Substitutions in a minibinder against a deazaflavin-dependent nitroreductase family protein

The target is a deazaflavin-dependent nitroreductase family protein from Actinomycetes.

Target sequence: MRGAVSAFQRWQFRDGRPNRSAKVLSGLLGIAFAAGIGPSQAATIEVRGRKTGRKISFPIVVVDYEGERYLVAMMGDQTNWVRNLRADNHAVLQRGKRENVSVVEDFSSNRAAILRRYLEISAGARPFFPITRRAPLGDFARIVDEYPVFRVAPAL

Starting binder sequence: MTKEELQDEILELAEEAESLAQQIADVFKEHGKPKDLSDKLFFLIQAVSENVGAFYDNPDGSKDFLKSIIKKLKKNVKDLKKLLEKAKAAA

Predicted starting complex, target first:
């Protein structure tokens, strides 16, 4: 059995159902990543809840691709943070320092390459995709509409 | 103790560990993050996460299993309390 990384990756890729254990696991890694502790692709993101207006923070993988930063919704459209960011695209990204960011959904043809890169850097995500990180780019292009991709940019 | 009471204790210990981890991170934010102390925090976060994850994977395990998780989490909480005191002293 793998330890914290395996538990984090399982939770990261699940529906956000209320569960005390899952909330603690997410909270622990979010604490570390916000403090700049942990893998370089890991961060904590803070978004505004669309229904309550309250701030919600959780760990997330940031994909660096061709000088830009991206987020991938491996659980698709129904992911709570996707719905929240579609309603208000302002967020705070935390990797030791807090950065105000604009997180805007990306619909470019680069999405296929970004998804493949996501699988390359996120081993825990791999079981939840119908194809492997070794698949040709064309295979990723066929599934891009199932996995929302967002571009992260500094907020003005 | 019933299984339900053991399960509740696991969750209480896990939440206490999370609270302690947050307090340590807050000290680091305010006073700086010595590498040796931040490495210890991450090690303890990983240890707590492994123990909570084991429970998450088998929440209706035997009483002996649940007691073993409690023992490990109690040690994790104790170590986090020591780390918090070290972080405050280094501030």

All structures are model-generated, and the binding effects are predicted from them rather than measured.

Problem 1. The starting binder is the first reference. Its Gln46, on helix 2, has no stable contact with the target. What does Q46V do?

Solution. The modelled interface deteriorates. Val46 finds no steady partner either, so contacts do not explain the result. Valine's lower helix propensity may contribute.

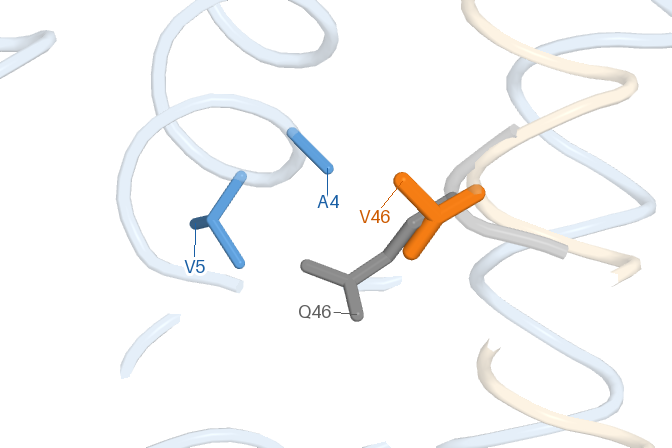
Q46V near target Ala4 and Val5, with the old side chain in gray, the new one in orange and target residues in blue. The close-ups each come from a single predicted structure, whose polar contacts are dashed; some don't hold up in repeat predictions, and the text doesn't count them.

Problem 2. Binder Glu18, on helix 1, lies against target Val24, Gly27 and Leu28. On helix 2, Tyr56 meets target Arg14, Asn19 and Ser21, while Asp57 has no steady partner. How does E18W/Y56I/D57H fare?

Solution. The modelled interface is about unchanged, and the reference stays. Trp18 adds target Lys23, Ile56 meets target Trp11 and Ser21, and His57 remains free. Binder Ile45 replaces Ala21 against target Ile31, and packing against target Ile37 is lost. Gains and losses may cancel.

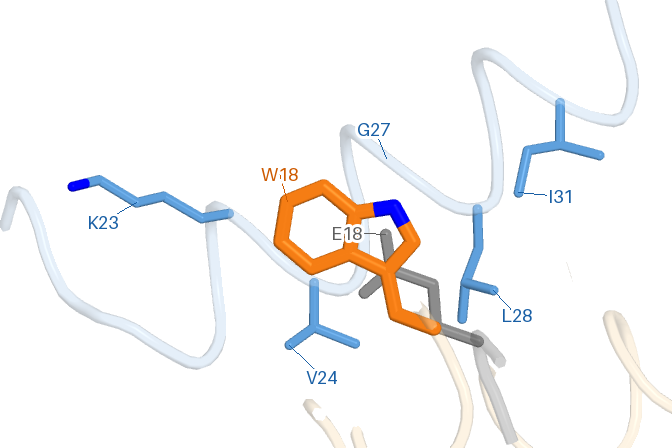
E18W with target Lys23, Val24, Gly27, Leu28 and Ile31.

Problem 3. Binder Glu50, on helix 2, makes no lasting target contact. What follows from E50L?

Solution. This substitution makes the modelled interface deteriorate. Leu50 only grazes target Gly3, although binder Tyr56 gains target Ala22. A hydrophobic side chain left largely unburied is a plausible cost.

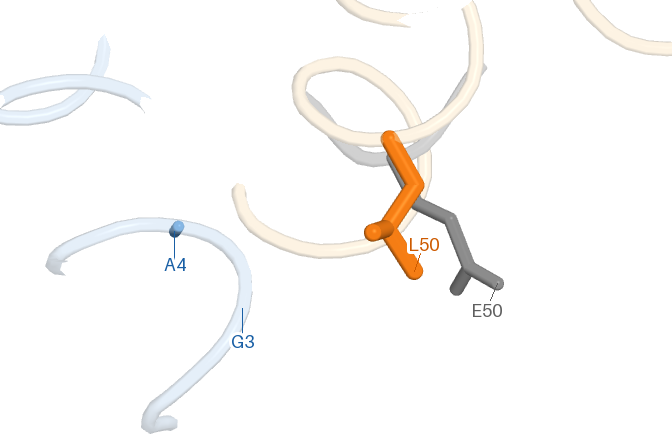
E50L near target Gly3 and Ala4.

Problem 4. What if the same unengaged Glu50 undergoes E50S?

Solution. The modelled interface holds level, and the substitution is not kept. Ser50 has no steady partner, suggesting that a small polar residue is tolerated here. A hydrogen bond from binder Gln46 to the backbone of target Met1 and a salt bridge from binder Asp57 to target Arg14 bring no evident benefit.

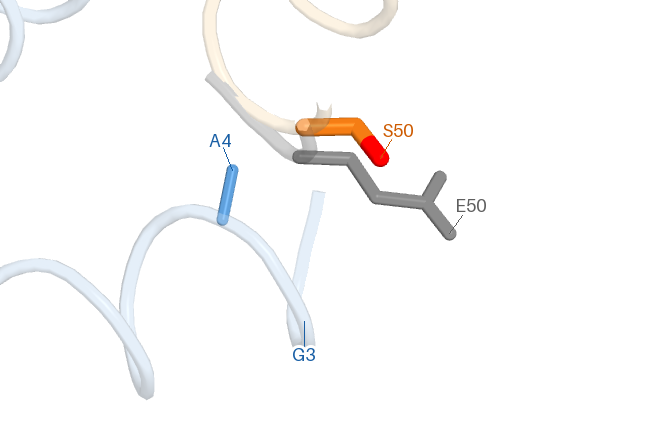
E50S near target Gly3 and Ala4.

Problem 5. Binder Ser38, early in helix 2, rests against Ile37 in a target loop. What is the effect of S38Q?

Solution. The modelled interface deteriorates. Gln38 still touches target Ile37, but binder Lys33 no longer does, so the longer side chain may crowd this corner. A salt bridge from binder Asp57 to target Arg14 does not compensate.

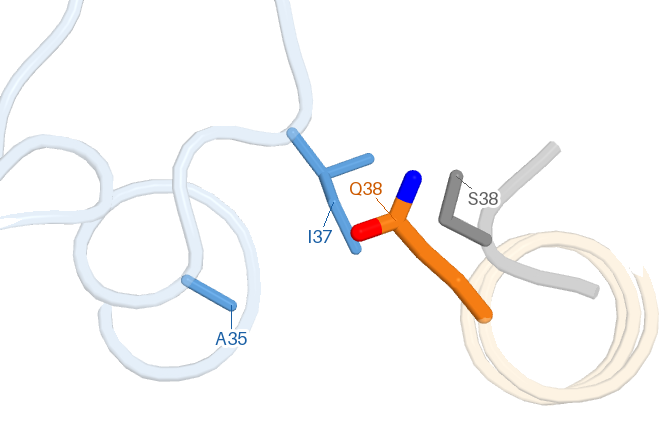
S38Q beside target Ala35 and Ile37.

Problem 6. Binder Val52, on helix 2, sits against Ser21 and Leu25 of a target helix. How does V52S compare with the reference?

Solution. With serine, the modelled interface deteriorates. Ser52 holds neither contact, and binder Ala14 loses target Val24. Serine is probably too small and polar to replace valine's packing between the helices.

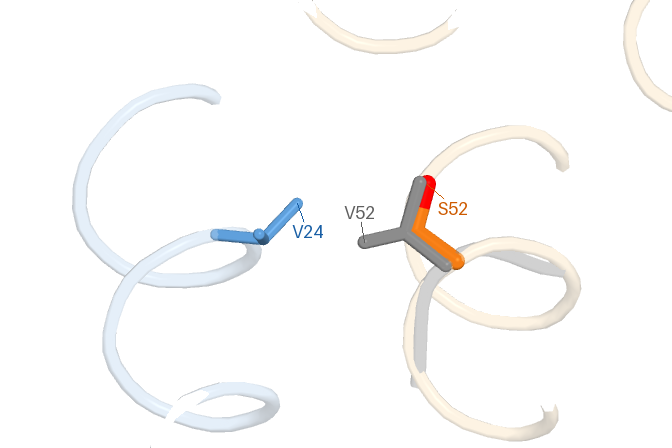
V52S near target Val24, with the old binder overlaid on the new pose.

Problem 7. On binder helix 2, Val48 contacts target Leu28, while Glu50 and Asp57 lack steady partners. What happens with V48W/E50F/D57Y?

Solution. The modelled interface deteriorates sharply. The candidate cannot be placed reliably on the target, so its contacts are unknown. Tryptophan may be too bulky beside target Leu28, but its effect cannot be separated from those of the other aromatics.

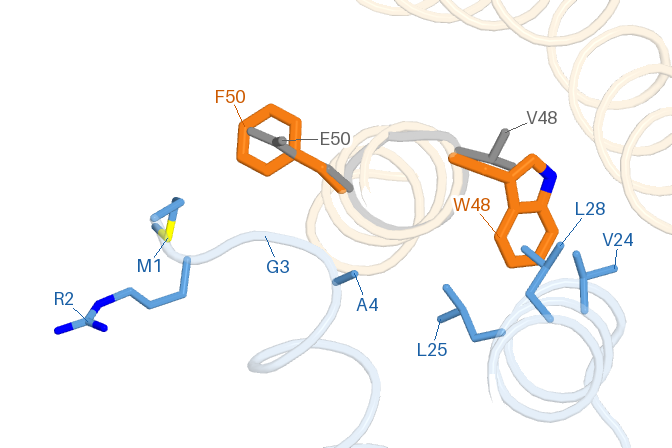
V48W and E50F overlaid on the earlier design's pose, with target residues including Gly3, Ala4, Val24, Leu25 and Leu28.

Problem 8. Binder Val52 touches target Ser21 and Leu25 in the reference. What does V52N do?

Solution. Here the modelled interface deteriorates. Asn52 hydrogen-bonds to the backbone and side chain of target Ser21 but gives up Leu25. Together with V52S, this suggests that the position needs nonpolar packing, for which new hydrogen bonds are a poor exchange.

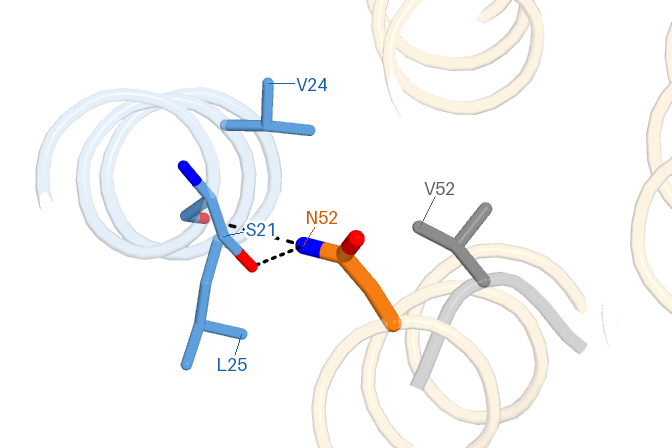
V52N with target Ser21, Val24 and Leu25.

Problem 9. On binder helix 2, Phe42 covers target Ala32, Ile37 and Gly38, Ile45 meets target Leu28 and Ala32, and Gln46 is free. How does F42Q/I45W/Q46V fare?

Solution. The candidate's modelled interface deteriorates, and its pose shifts. Gln42 keeps only target Ile37, Trp45 adds a hydrogen bond to the backbone of target Leu28, and Val46 reaches target Met74. Binder Gln22 and Lys33 lose their contacts as others form. Lost aromatic packing may matter, though Q46V is also unfavorable alone.

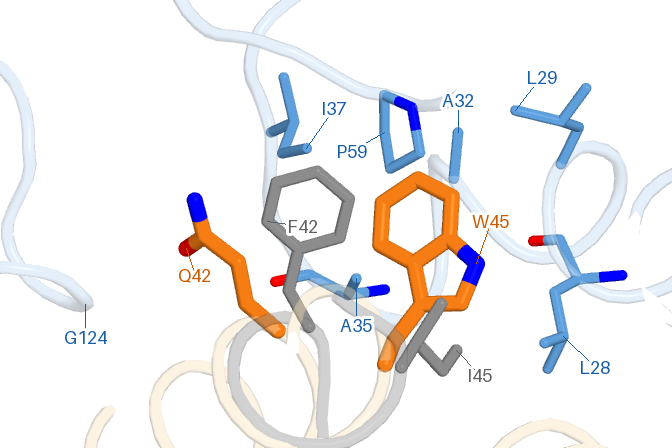
I45W and F42Q amid target residues including Leu28, Ala32 and Ile37, with the old binder overlaid on the new pose.

Problem 10. Binder Phe55, late in helix 2, only brushes target Ser21. What comes of F55Y?

Solution. The modelled interface deteriorates. Tyr55 settles against target Ser21, and binder Tyr56 gains target Ala22 and Leu25. These added contacts leave the decline unexplained.

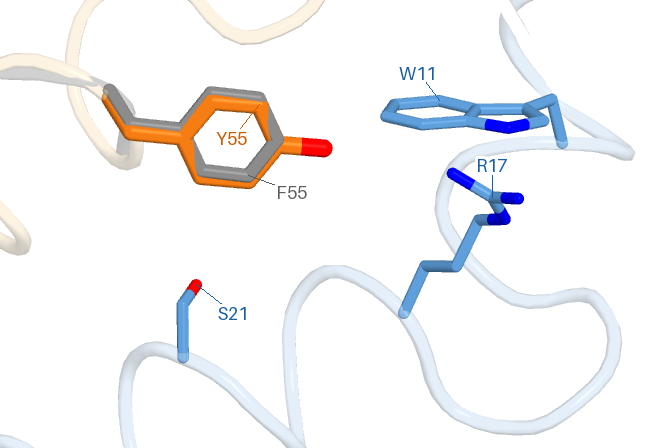
F55Y near target Trp11, Arg17 and Ser21, with the old binder overlaid on the new pose.

Problem 11. Binder Glu50 has no steady partner in the reference. What does E50T do?

Solution. Little changes in the modelled interface, and the reference stands. Thr50 stays free, while binder Tyr56 gains a hydrogen bond to the backbone of target Arg14. As with serine, a small polar side chain seems acceptable in this pose.

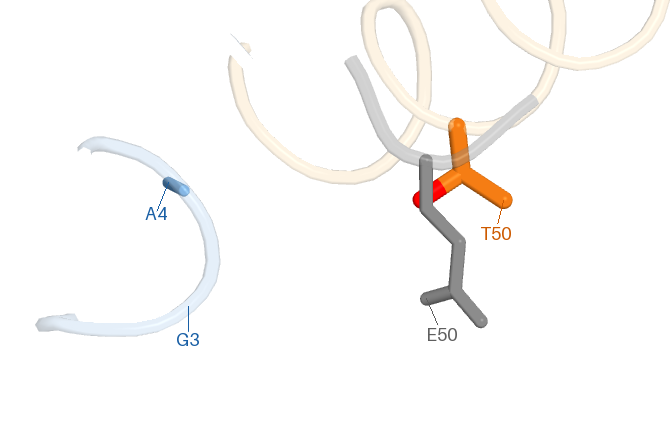
E50T near target Gly3 and Ala4.

Problem 12. Binder Leu11, on helix 1, touches target Arg20 and Ser21. Lys33, in the loop between the binder's helices, hydrogen-bonds to the backbone of target Ala35 and leans on Ile37. Binder Glu50 is free. What is the effect of L11V/K33R/E50H?

Solution. Together they make the modelled interface deteriorate. Val11 loses target Ser21, Arg33 preserves lysine's contacts, and His50 remains free, while binder Asp57 pairs with target Arg14. Valine's shorter reach is a possible cause, but it is not tested alone.

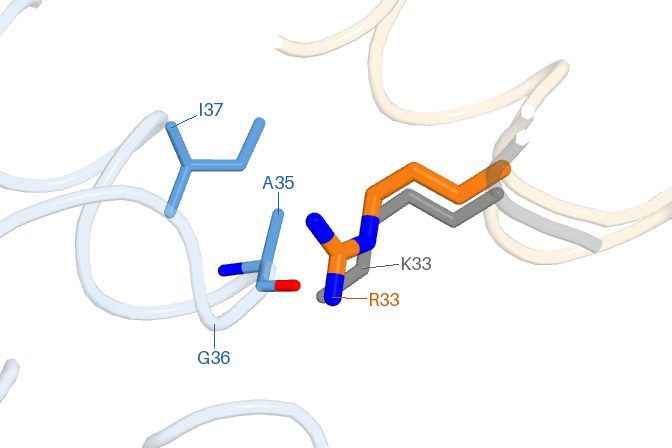
K33R beside target Ala35, Gly36 and Ile37.

Problem 13. On binder helix 1, Asp8 has no steady partner and Glu12 grazes target Arg20. Binder Gln46 is unengaged. How does D8G/E12L/Q46F compare?

Solution. The modelled interface deteriorates as the binder moves. Gly8 and Leu12 make no stable contact, while Phe46 meets target Ala7 and Arg10. Despite gains elsewhere, helix 1 loses packing against target Arg20 and Val24, and binder Glu15 loses its salt bridge to Arg20. Glycine may loosen that helix, or phenylalanine may draw the binder away.

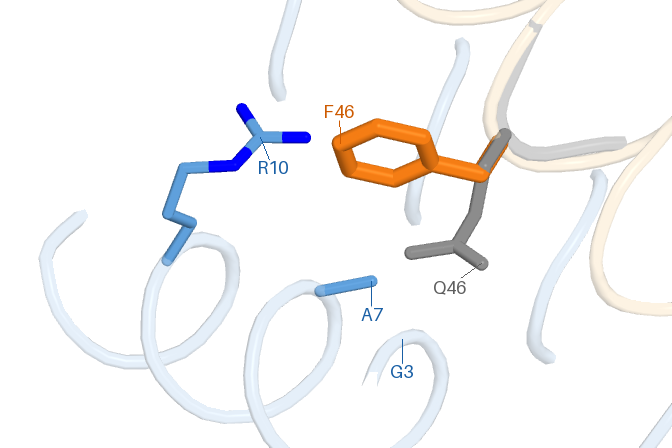
Q46F near target Gly3, Ala7 and Arg10, with the old binder overlaid on the new pose.

Problem 14. Binder Glu18 lies along target Val24, Gly27 and Leu28. What follows from E18H?

Solution. With histidine, the modelled interface deteriorates. His18 trades target Val24 for Ile31, which binder Ala21 loses, and binder Asp57 pairs with target Arg14. Keeping Val24 may matter, since Trp18 retains it in a candidate that holds level, albeit alongside other substitutions.

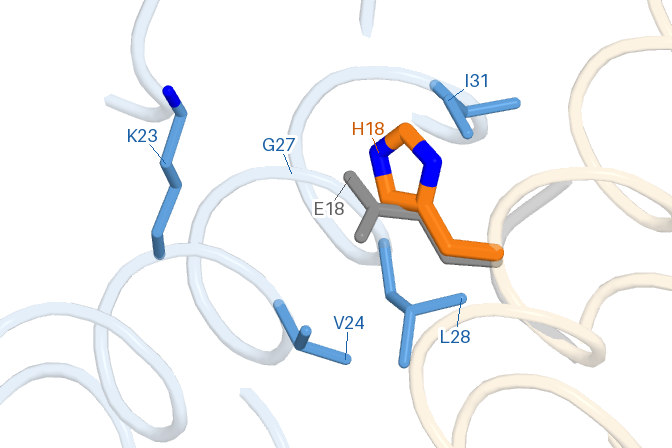
E18H with target Lys23, Val24, Gly27, Leu28 and Ile31.

Problem 15. Binder Glu9, on helix 1, and Asn58, in the loop after helix 2, lack steady target contacts. Binder Phe55 brushes target Ser21. What happens with E9K/F55Y/N58D?

Solution. The modelled interface improves greatly, and this candidate becomes the reference. Lys9 stays free, Tyr55 rests against target Ser21, and Asp58 forms a salt bridge with target Lys51. The pose shifts, bringing binder Gln7, Asp8 and Leu11 onto target Arg17, with Asp8 forming a salt bridge. Helix 2 now also reaches the target surface around Val61, Met74 and Asn80.

Charge pairing with Lys51 may favor this broader placement, and Lys9 could act indirectly. F55Y alone is unfavorable, but neither of its companions is tested separately, so the credit belongs to the combination.

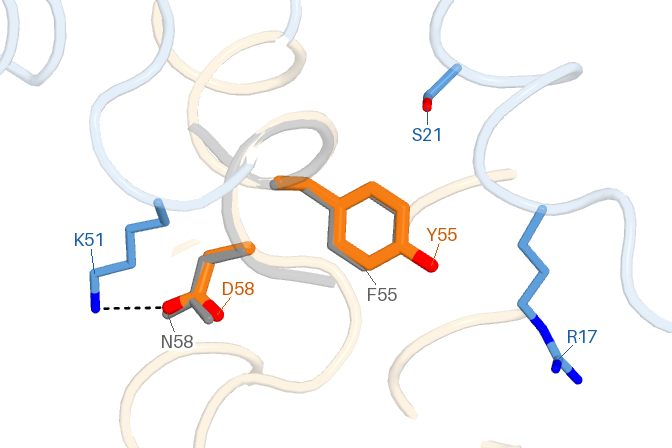
F55Y and N58D with target Arg17, Ser21 and Lys51, the old binder overlaid on the new pose.

Problem 16. In the new reference, binder Phe42 nestles among target Ile37, Gly38, Pro39, Ala42, Pro59, Ile60 and Val61. Binder Phe43 meets target Pro39, Val61, Met74, Ser122, Gly124 and Ala125. Binder Glu50 touches target Met75, Thr79 and Asn80, hydrogen-bonding to the Asn80 backbone. How does F42G/F43Y/E50N fare?

Solution. The modelled interface deteriorates severely, so the reference is retained. Gly42 scarcely reaches target Ile37, Tyr43 and Asn50 have no steady partners, and the pose shifts. Glycine removes a ring from a hydrophobic patch, tyrosine's hydroxyl may resist burial, and asparagine is shorter than glutamate and uncharged. Any of these could contribute.

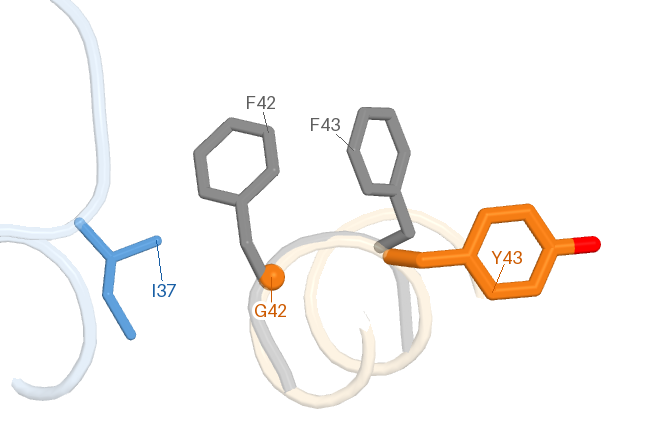
F42G and F43Y with target Ile37, the old binder overlaid on the new pose.

Problem 17. Binder Lys33 now hydrogen-bonds to the backbone of target Ala35 and Gly36. What does K33A do?

Solution. The modelled interface improves, making this candidate the reference. Ala33 only skims target Gly36, but binder Lys35 and Ser38 gain hydrogen bonds to the backbone of target Gly38 and Gly36, respectively. Binder Asp57 gains target Thr52, while binder Leu41 and Tyr56 lose target Ile37 and Pro18, respectively. Removing the long lysine may let the start of helix 2 fit the target loop better.

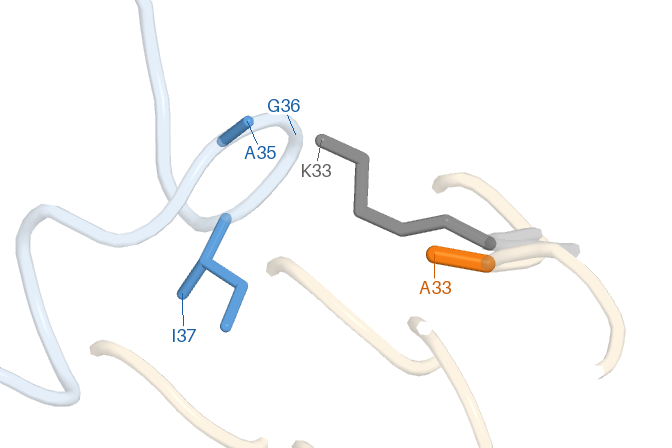
K33A beside target Ala35, Gly36 and Ile37.

The best design overall carries E9K/K33A/F55Y/N58D. Its interface is confidently predicted and greatly improved over that of the starting binder.

Final sequence: MTKEELQDKILELAEEAESLAQQIADVFKEHGAPKDLSDKLFFLIQAVSENVGAYYDDPDGSKDFLKSIIKKLKKNVKDLKKLLEKAKAAA

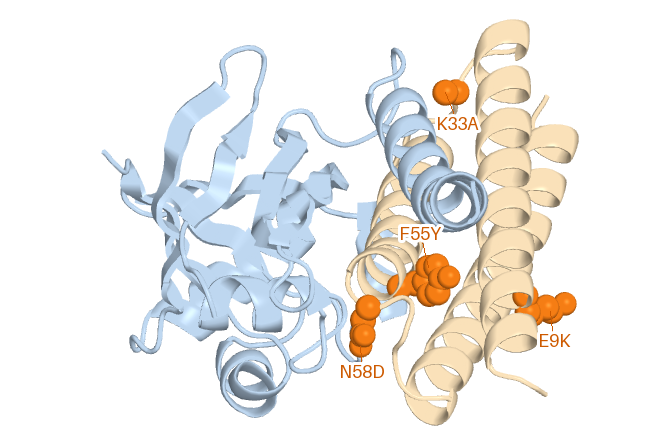
The whole final complex, with the target in pale blue, the binder in pale orange and the side chains that differ from the start as orange spheres.

The predictions favor a binder that covers the target helix from Ser21 to Ala32 with mostly nonpolar side chains, supplied by binder Leu11, Ala14, Ala21, Ile45, Val48 and Val52. Binder Phe42 and Phe43 set aromatic rings against the hydrophobic surface around target Pro39, Val61 and Met74, and binder Tyr56 spans from target Leu25 to Ile56.

Around this core, the models favor acidic side chains: binder Asp8 and Glu15 opposite target Arg17 and Arg20, and binder Asp58 near target Lys51, although that pair only packs together in the final model. Binder Glu50 hydrogen-bonds to the backbone of target Asn80 and Trp81, and binder Asp57 to the target loop from Arg50 to Thr52. Both are idle in the starting pose, so tolerance in one pose need not carry over to another. In the later pose, alanine is preferred to lysine at binder position 33.

In the starting pose, the predictions disfavor polar residues at binder position 52, histidine at 18, glutamine at 38, valine at 46, leucine at 50 and tyrosine alone at 55. On the evidence of combined substitutions only, they also argue against removing the ring at 42 or adding bulk at 48.